Supplementary Note: Point mutations in a three-helix minibinder modelled against guanylate kinase

A phenylalanine on a strand, preceded in the chain by a tryptophan, an alanine and a glutamate, is the most distinctive feature of this site on guanylate kinase, the enzyme that phosphorylates GMP. The binder is a 64-residue minibinder. No laboratory binding measurement enters this note; structures and effects alike are computed.

Target sequence: MAHNGRLTVLTGPSGVGKGTLVKRLLDQHPEIWLSVSATTRQPRAGEEEGVSYFFHPRDTFDALVAAGGLLEWAEFASNCYGTPRDPVEEHLAAGRPVLLEIELEGARQVRTSFPDAFQVFLAPPSFAELERRIRGRGTDTEDAIQRRLARAREELNAQNEFDAVVVNDDLDQALKQLETHMQLQAP

Starting binder sequence: RPVPSSKFFREVERKVDKLVSAGKIKEALDLLEEEYRIAKDLDDPRLTIKMLKDARDDFKEKYQ

The phenylalanine is the target's Phe76. In the starting model, binder helices 1 and 3 cover it with Phe9, Val12, Glu13, Met51, Leu52 and Ala55. The binder's N-terminal loop lies along the target's Trp73, Ala74 and Glu75. Charge surrounds this greasy centre: the target offers Arg147, Arg148 and Arg151 on one side and Arg41 and Arg44 on another, and the binder faces them with several acids. Each mutant below is made from the incumbent, the best design so far, and replaces it only if it is expected to be better.

1. The first mutant carries lysine 50 to methionine, in binder helix 3, and is expected to be neutral. Lys50 hydrogen-bonds to the backbone of the target's Ser52 and packs against the target's Tyr53. Met50 keeps the packing but loses the hydrogen bond, as its side chain carries no charge or polar hydrogen. The retained contact with Tyr53 may be enough to offset that loss. The starting design remains the incumbent.

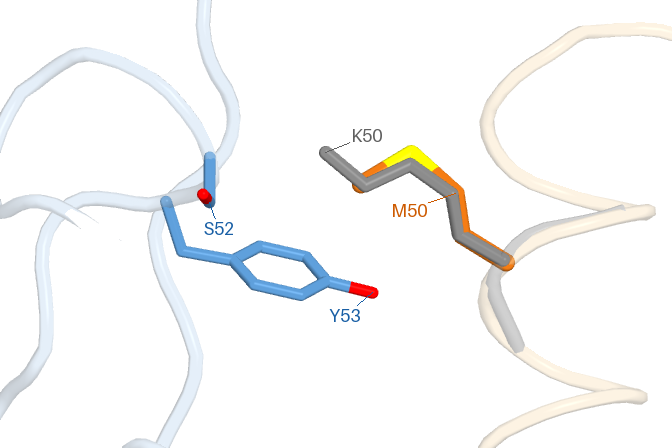
Close-up of lysine 50 to methionine, with the old side chain gray, the new one orange, and the target's Ser52 and Tyr53 blue. Each close-up shows one of several predicted models, with close polar atoms joined by dashes; a bond that most other predictions lack is treated as absent in the text.

2. Phenylalanine 9 to tyrosine, in binder helix 1, is expected neither to help nor to hurt. Phe9 packs on the target's Phe76 and Glu103. Tyr9 preserves both contacts and adds a hydrogen bond to Glu103 through its hydroxyl. Since the aromatic ring is common to both residues, the shared packing probably matters more here than the extra polar contact. The incumbent is unchanged.

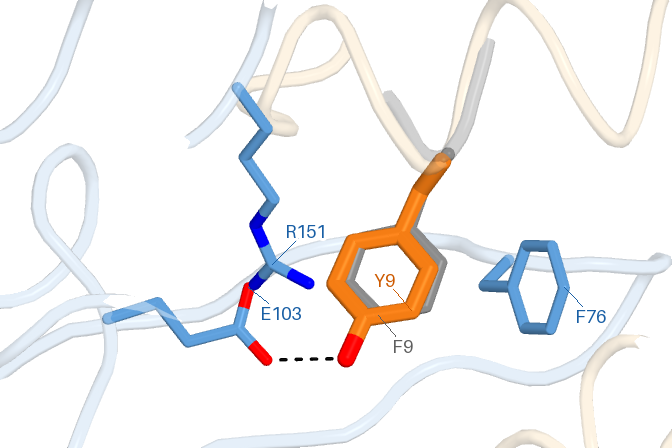
Close-up of phenylalanine 9 to tyrosine, with the target's Phe76, Glu103 and Arg151.

3. Valine 3 to asparagine, in the binder's N-terminal loop, is expected to help. Val3 packs on the target's Trp73, Ala74 and Glu75. Asn3 touches only Glu75, but also hydrogen-bonds to that residue's backbone, and the neighbouring binder Pro4 gains packing on Ala74. A plausible reason is that a polar side chain can satisfy the exposed strand backbone, which valine's hydrocarbon side chain cannot. This mutant becomes the incumbent, so Asn3 is carried forward.

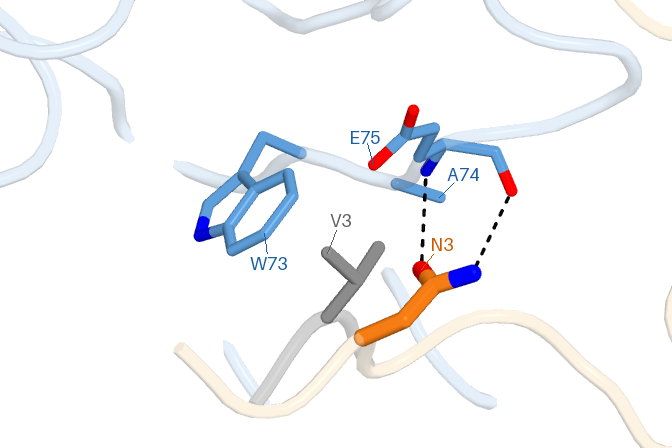
Close-up of valine 3 to asparagine, with the target's Trp73, Ala74 and Glu75.

4. Serine 5 to leucine, two residues further along the same loop, is also expected to help. Ser5 makes only marginal contact with the target's Ala74, Glu75 and Glu105. Leu5 packs firmly on Ala74, Glu75 and Phe76, while the binder's Pro4 gives up its contact with Ala74. The likely gain is size and greasiness: leucine can cover nonpolar surface that serine is too small to reach. The incumbent now carries both Asn3 and Leu5.

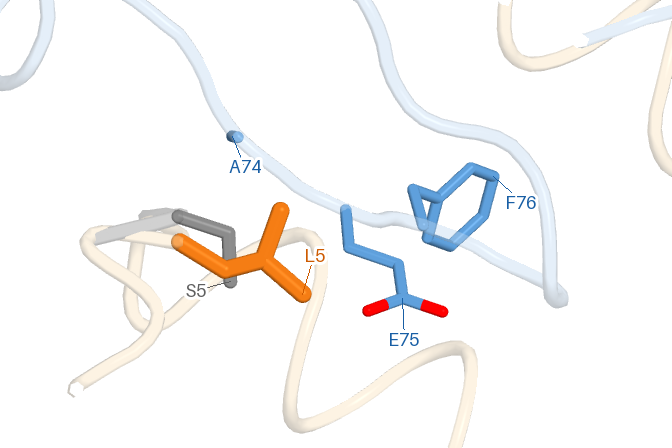
Close-up of serine 5 to leucine, with the target's Ala74, Glu75 and Phe76.

5. Asparagine 3 to valine restores the original loop residue, now beside Leu5, and is expected to hurt badly. Asn3 packs on the target's Glu75 and hydrogen-bonds to its backbone. Val3 holds no steady contact with the target at all, and the binder's Arg1 also loses its packing on the target's Val65. The loss of the polar contact is consistent with the third mutant, although the size of the drop may also reflect the wider loosening of the loop. The incumbent keeps Asn3.

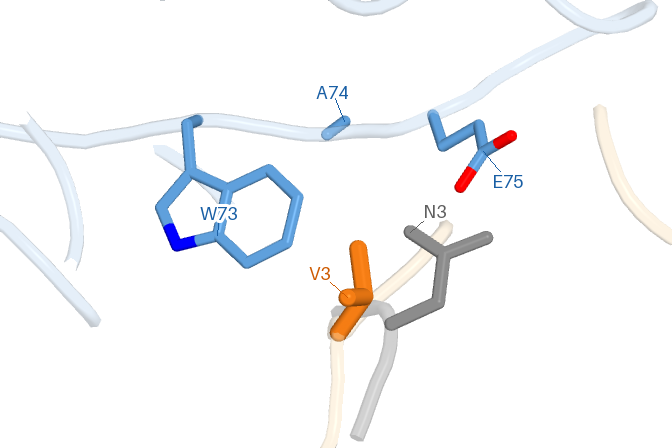
Close-up of asparagine 3 to valine, with the target's Trp73, Ala74 and Glu75.

6. Glutamate 34 to lysine, in binder helix 2, is expected to make little difference. Glu34 hydrogen-bonds to both the side chain and the backbone of the target's Thr141 and packs on Thr141 and Ala144, but it also sits near the like-charged Asp140. Lys34 merely grazes Thr141 and Ala144. Relief from the acid–acid repulsion may balance the lost hydrogen bonds. The incumbent stands.

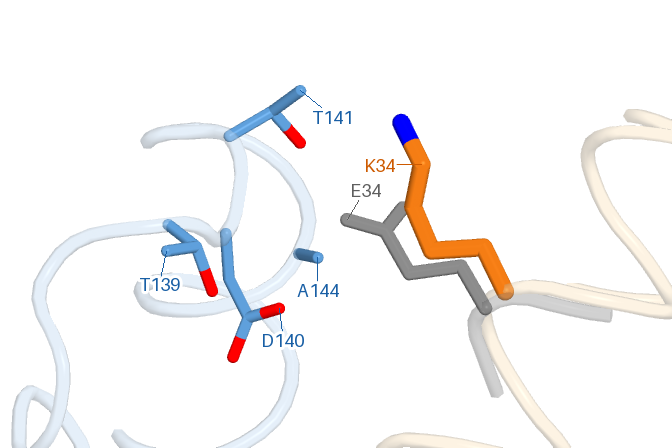
Close-up of glutamate 34 to lysine, with the target's Thr139, Asp140, Thr141 and Ala144.

7. For arginine 37 to threonine, also in binder helix 2, the expected effect is nil. Arg37 forms a salt bridge with the target's Asp140 but lies close to the target's Arg137, a like charge. Thr37 is shorter and uncharged, and has only slight contact with Arg137; the binder's Leu5 also loses its packing on the target's Ala74. Attraction and repulsion may largely cancel for the arginine, leaving little to lose. Arg37 stays in the incumbent.

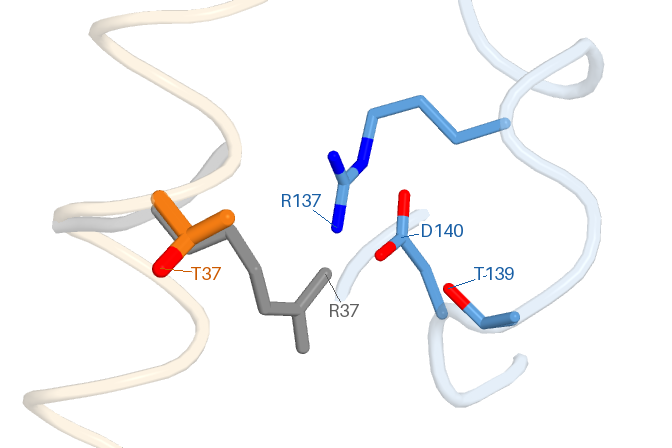
Close-up of arginine 37 to threonine, with the target's Arg137, Thr139 and Asp140.

8. Glutamate 35 to aspartate, a neighbouring change in binder helix 2, is expected to leave binding about level. Glu35 forms salt bridges with the target's Arg147 and Arg148, and its own backbone hydrogen-bonds to Arg148. Asp35 retains the backbone bond and the salt bridge to Arg147, but not the one to Arg148. The negative charge survives the shortening, which probably explains the tolerance. The incumbent is retained.

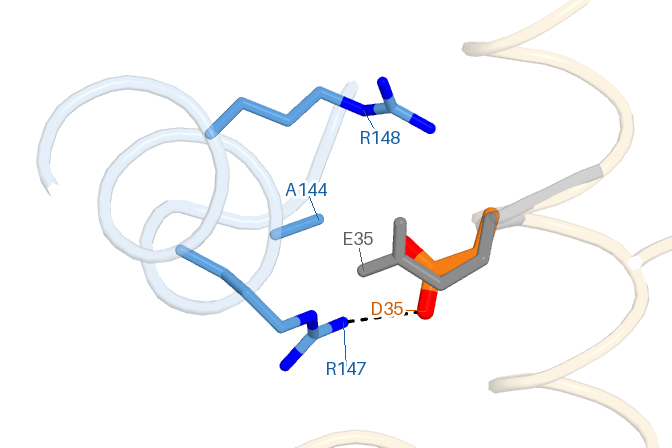
Close-up of glutamate 35 to aspartate, with the target's Ala144, Arg147 and Arg148.

9. Leucine 31 to valine, earlier in binder helix 2, is another mutation expected to be neutral. Leu31 has only a faint contact with the target's Arg147, and Val31 has no steady one. Meanwhile the binder's Val12 gains packing on Arg147. With so little contact at stake, a small trim in size would not be expected to matter much. Leu31 remains.

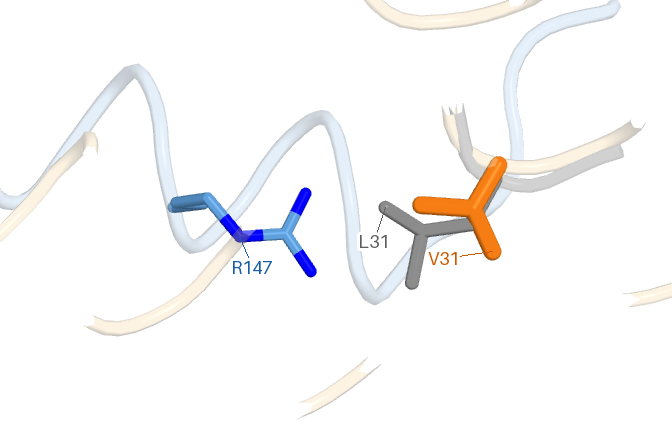
Close-up of leucine 31 to valine, with the target's Arg147.

10. Phenylalanine 8 to tyrosine, at the start of binder helix 1, is not expected to shift binding either way. Phe8 lies against the target's Arg147, Arg148 and Arg151. Tyr8 keeps all three contacts and adds a hydrogen bond to Arg148. As at position 9, the ring is conserved, and the added hydroxyl contact brings no predicted advantage. The incumbent continues with Phe8.

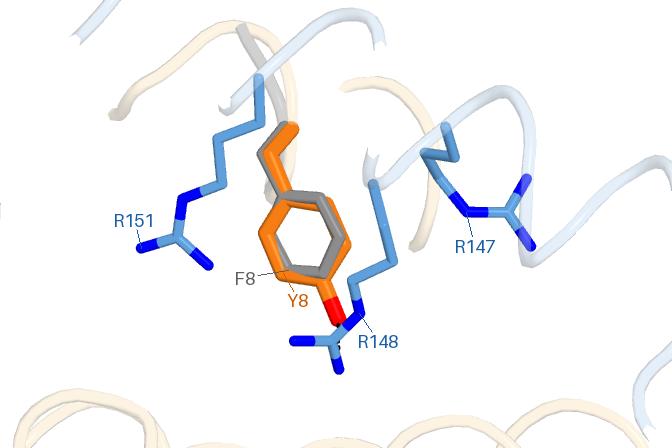
Close-up of phenylalanine 8 to tyrosine, with the target's Arg147, Arg148 and Arg151.

11. Aspartate 54 to tryptophan, in binder helix 3, is expected to hurt. Asp54 forms a salt bridge with the target's Arg41, hydrogen-bonds to the target's Tyr53 and Tyr81, and packs on Arg41 and Tyr81. Trp54 packs on Arg41 and Arg44 instead, and the binder's Lys50 loses its hydrogen bond to the backbone of Ser52. The bulky ring cannot replace the acid's charge, a probable cause of the decline. The incumbent keeps Asp54.

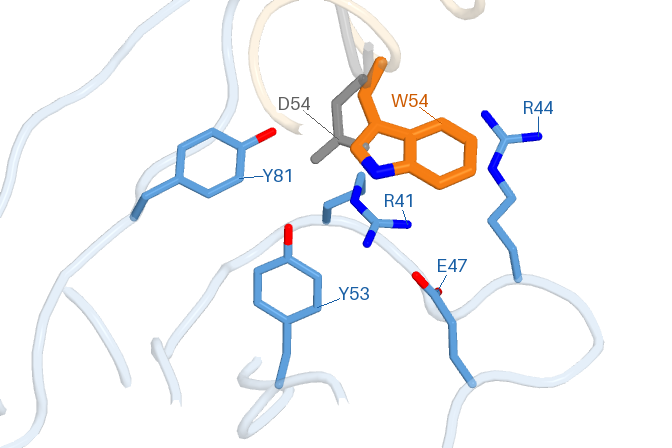
Close-up of aspartate 54 to tryptophan, with the target's Arg41, Arg44, Glu47, Tyr53 and Tyr81.

12. Aspartate 44 to arginine, in the loop between binder helices 2 and 3, reverses a charge yet is expected to be neutral. Asp44 hydrogen-bonds to the target's Ser14 and forms salt bridges with Arg148 and Arg151. Arg44 keeps the Ser14 bond and pairs with the target's Glu103 instead, but sits near the like-charged Arg151. The binder's Phe8 loses its packing on the three target arginines, while Thr48 gains contact with Glu103. The new charge pairing may compensate for the old. Asp44 stays.

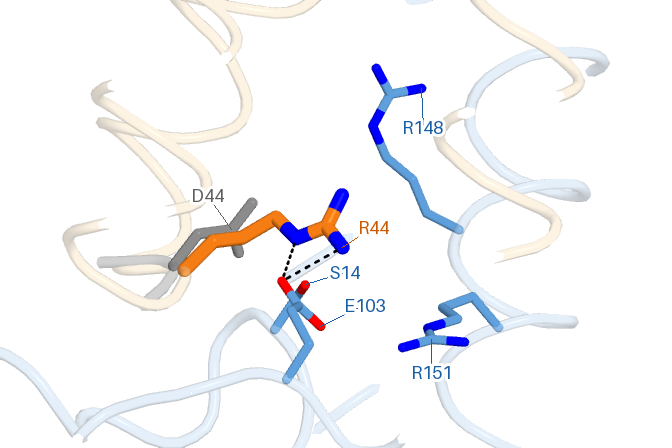
Close-up of aspartate 44 to arginine, with the target's Ser14, Glu103, Arg148 and Arg151.

13. Aspartate 43 to glutamate, in the same binder loop, is expected to change nothing of note. Asp43 packs on the target's Gly19. Glu43, one carbon longer, also packs on Thr20 and hydrogen-bonds to both its side chain and its backbone. The contacts alone would suggest a gain, so they do not explain the flat result. The incumbent is unaltered.

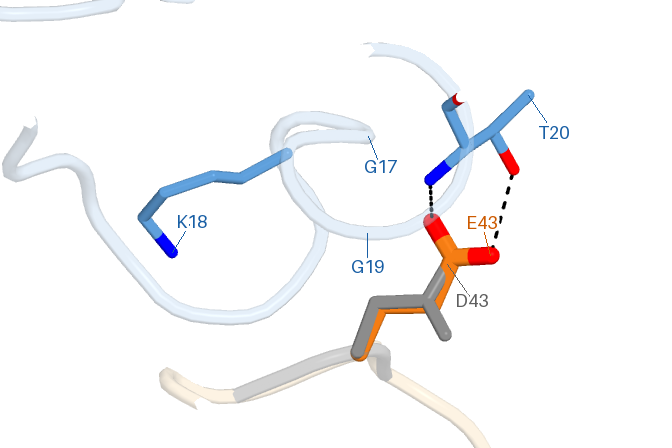
Close-up of aspartate 43 to glutamate, with the target's Gly17, Lys18, Gly19 and Thr20.

14. Isoleucine 38 to threonine, in binder helix 2, is expected to come out even. Ile38 packs on the target's Asp140 and Arg148; Thr38 does the same and adds a hydrogen bond to Asp140. Elsewhere, the binder's Arg37 loses its salt bridge with Asp140 and Leu47 its packing on Tyr81, while Asp44 gains packing on Ser14. The new polar contact may simply offset these losses. Ile38 is kept.

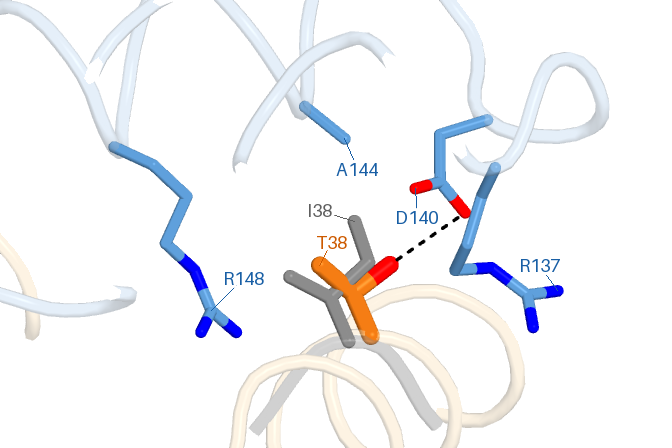
Close-up of isoleucine 38 to threonine, with the target's Arg137, Asp140, Ala144 and Arg148.

15. Aspartate 41 to glutamate, near the end of binder helix 2, is likewise expected neither to help nor to hurt. Asp41 packs on the target's Arg137 and forms a salt bridge with it. Glu41 loses both contacts and lies near the target's Asp140, a like charge. On contacts alone a penalty would seem likely, so the neutral prediction remains unexplained. Asp41 is retained.

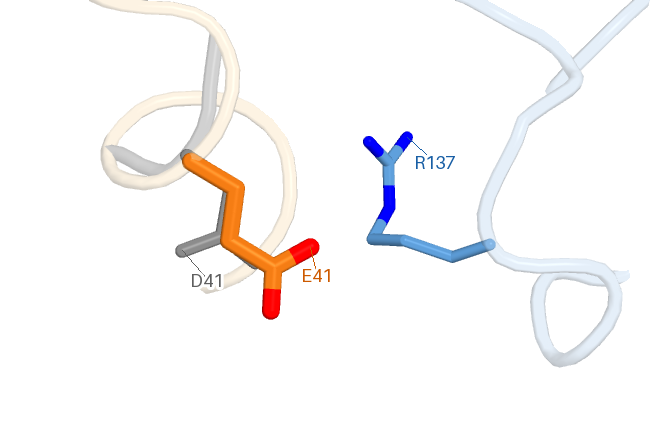
Close-up of aspartate 41 to glutamate, with the target's Arg137.

The overall best is therefore the fourth mutant, which differs from the starting design by valine 3 to asparagine and serine 5 to leucine. It is predicted to be better than the start, and its modelled interface is confident.

Final binder sequence: RPNPLSKFFREVERKVDKLVSAGKIKEALDLLEEEYRIAKDLDDPRLTIKMLKDARDDFKEKYQ

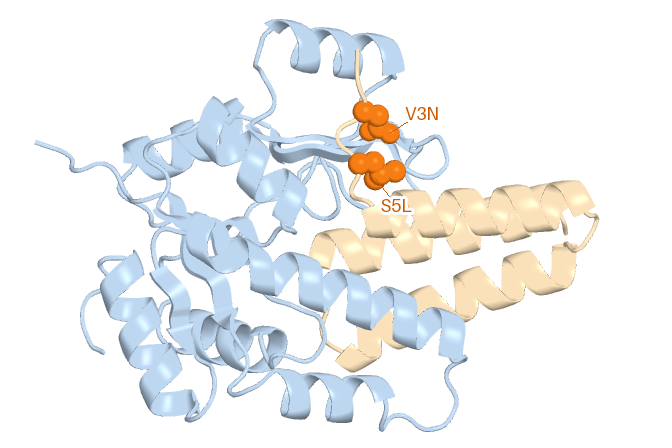
The whole final complex, with the target pale blue, the binder pale orange, and the side chains that differ from the start shown as orange spheres.

What this target wants from a binder, as far as the predictions go, is clearest in the N-terminal loop. Position 3 favors a polar side chain able to hydrogen-bond to the backbone of the target's Glu75; asparagine is preferred to valine both before and after leucine enters at position 5. Position 5 favors a greasy side chain large enough to pack on Ala74, Glu75 and Phe76, though only serine and leucine are compared there.

In helix 3, the predictions favor keeping an acid at position 54, facing the target's Arg41, Tyr53 and Tyr81, and avoiding a bulky tryptophan. That mutation alters charge and size together, so it cannot show which matters more. Around Phe76, an aromatic ring at position 9 serves with or without a hydroxyl. Val12, Met51, Leu52 and Ala55 also line this centre, but no mutation tests them.

The rim is more forgiving. Aromatic residues suit position 8 against the target's arginines, and either acid suits position 35. Positions 34, 37, 38, 41, 43, 44 and 50 each tolerate the one change tried, even where a hydrogen bond or salt bridge disappears. An added polar contact at the rim is thus no assurance of a predicted gain. The predictions favor securing the loop beside Glu75 and Phe76 and preserving Asp54 before adjusting the charged edge.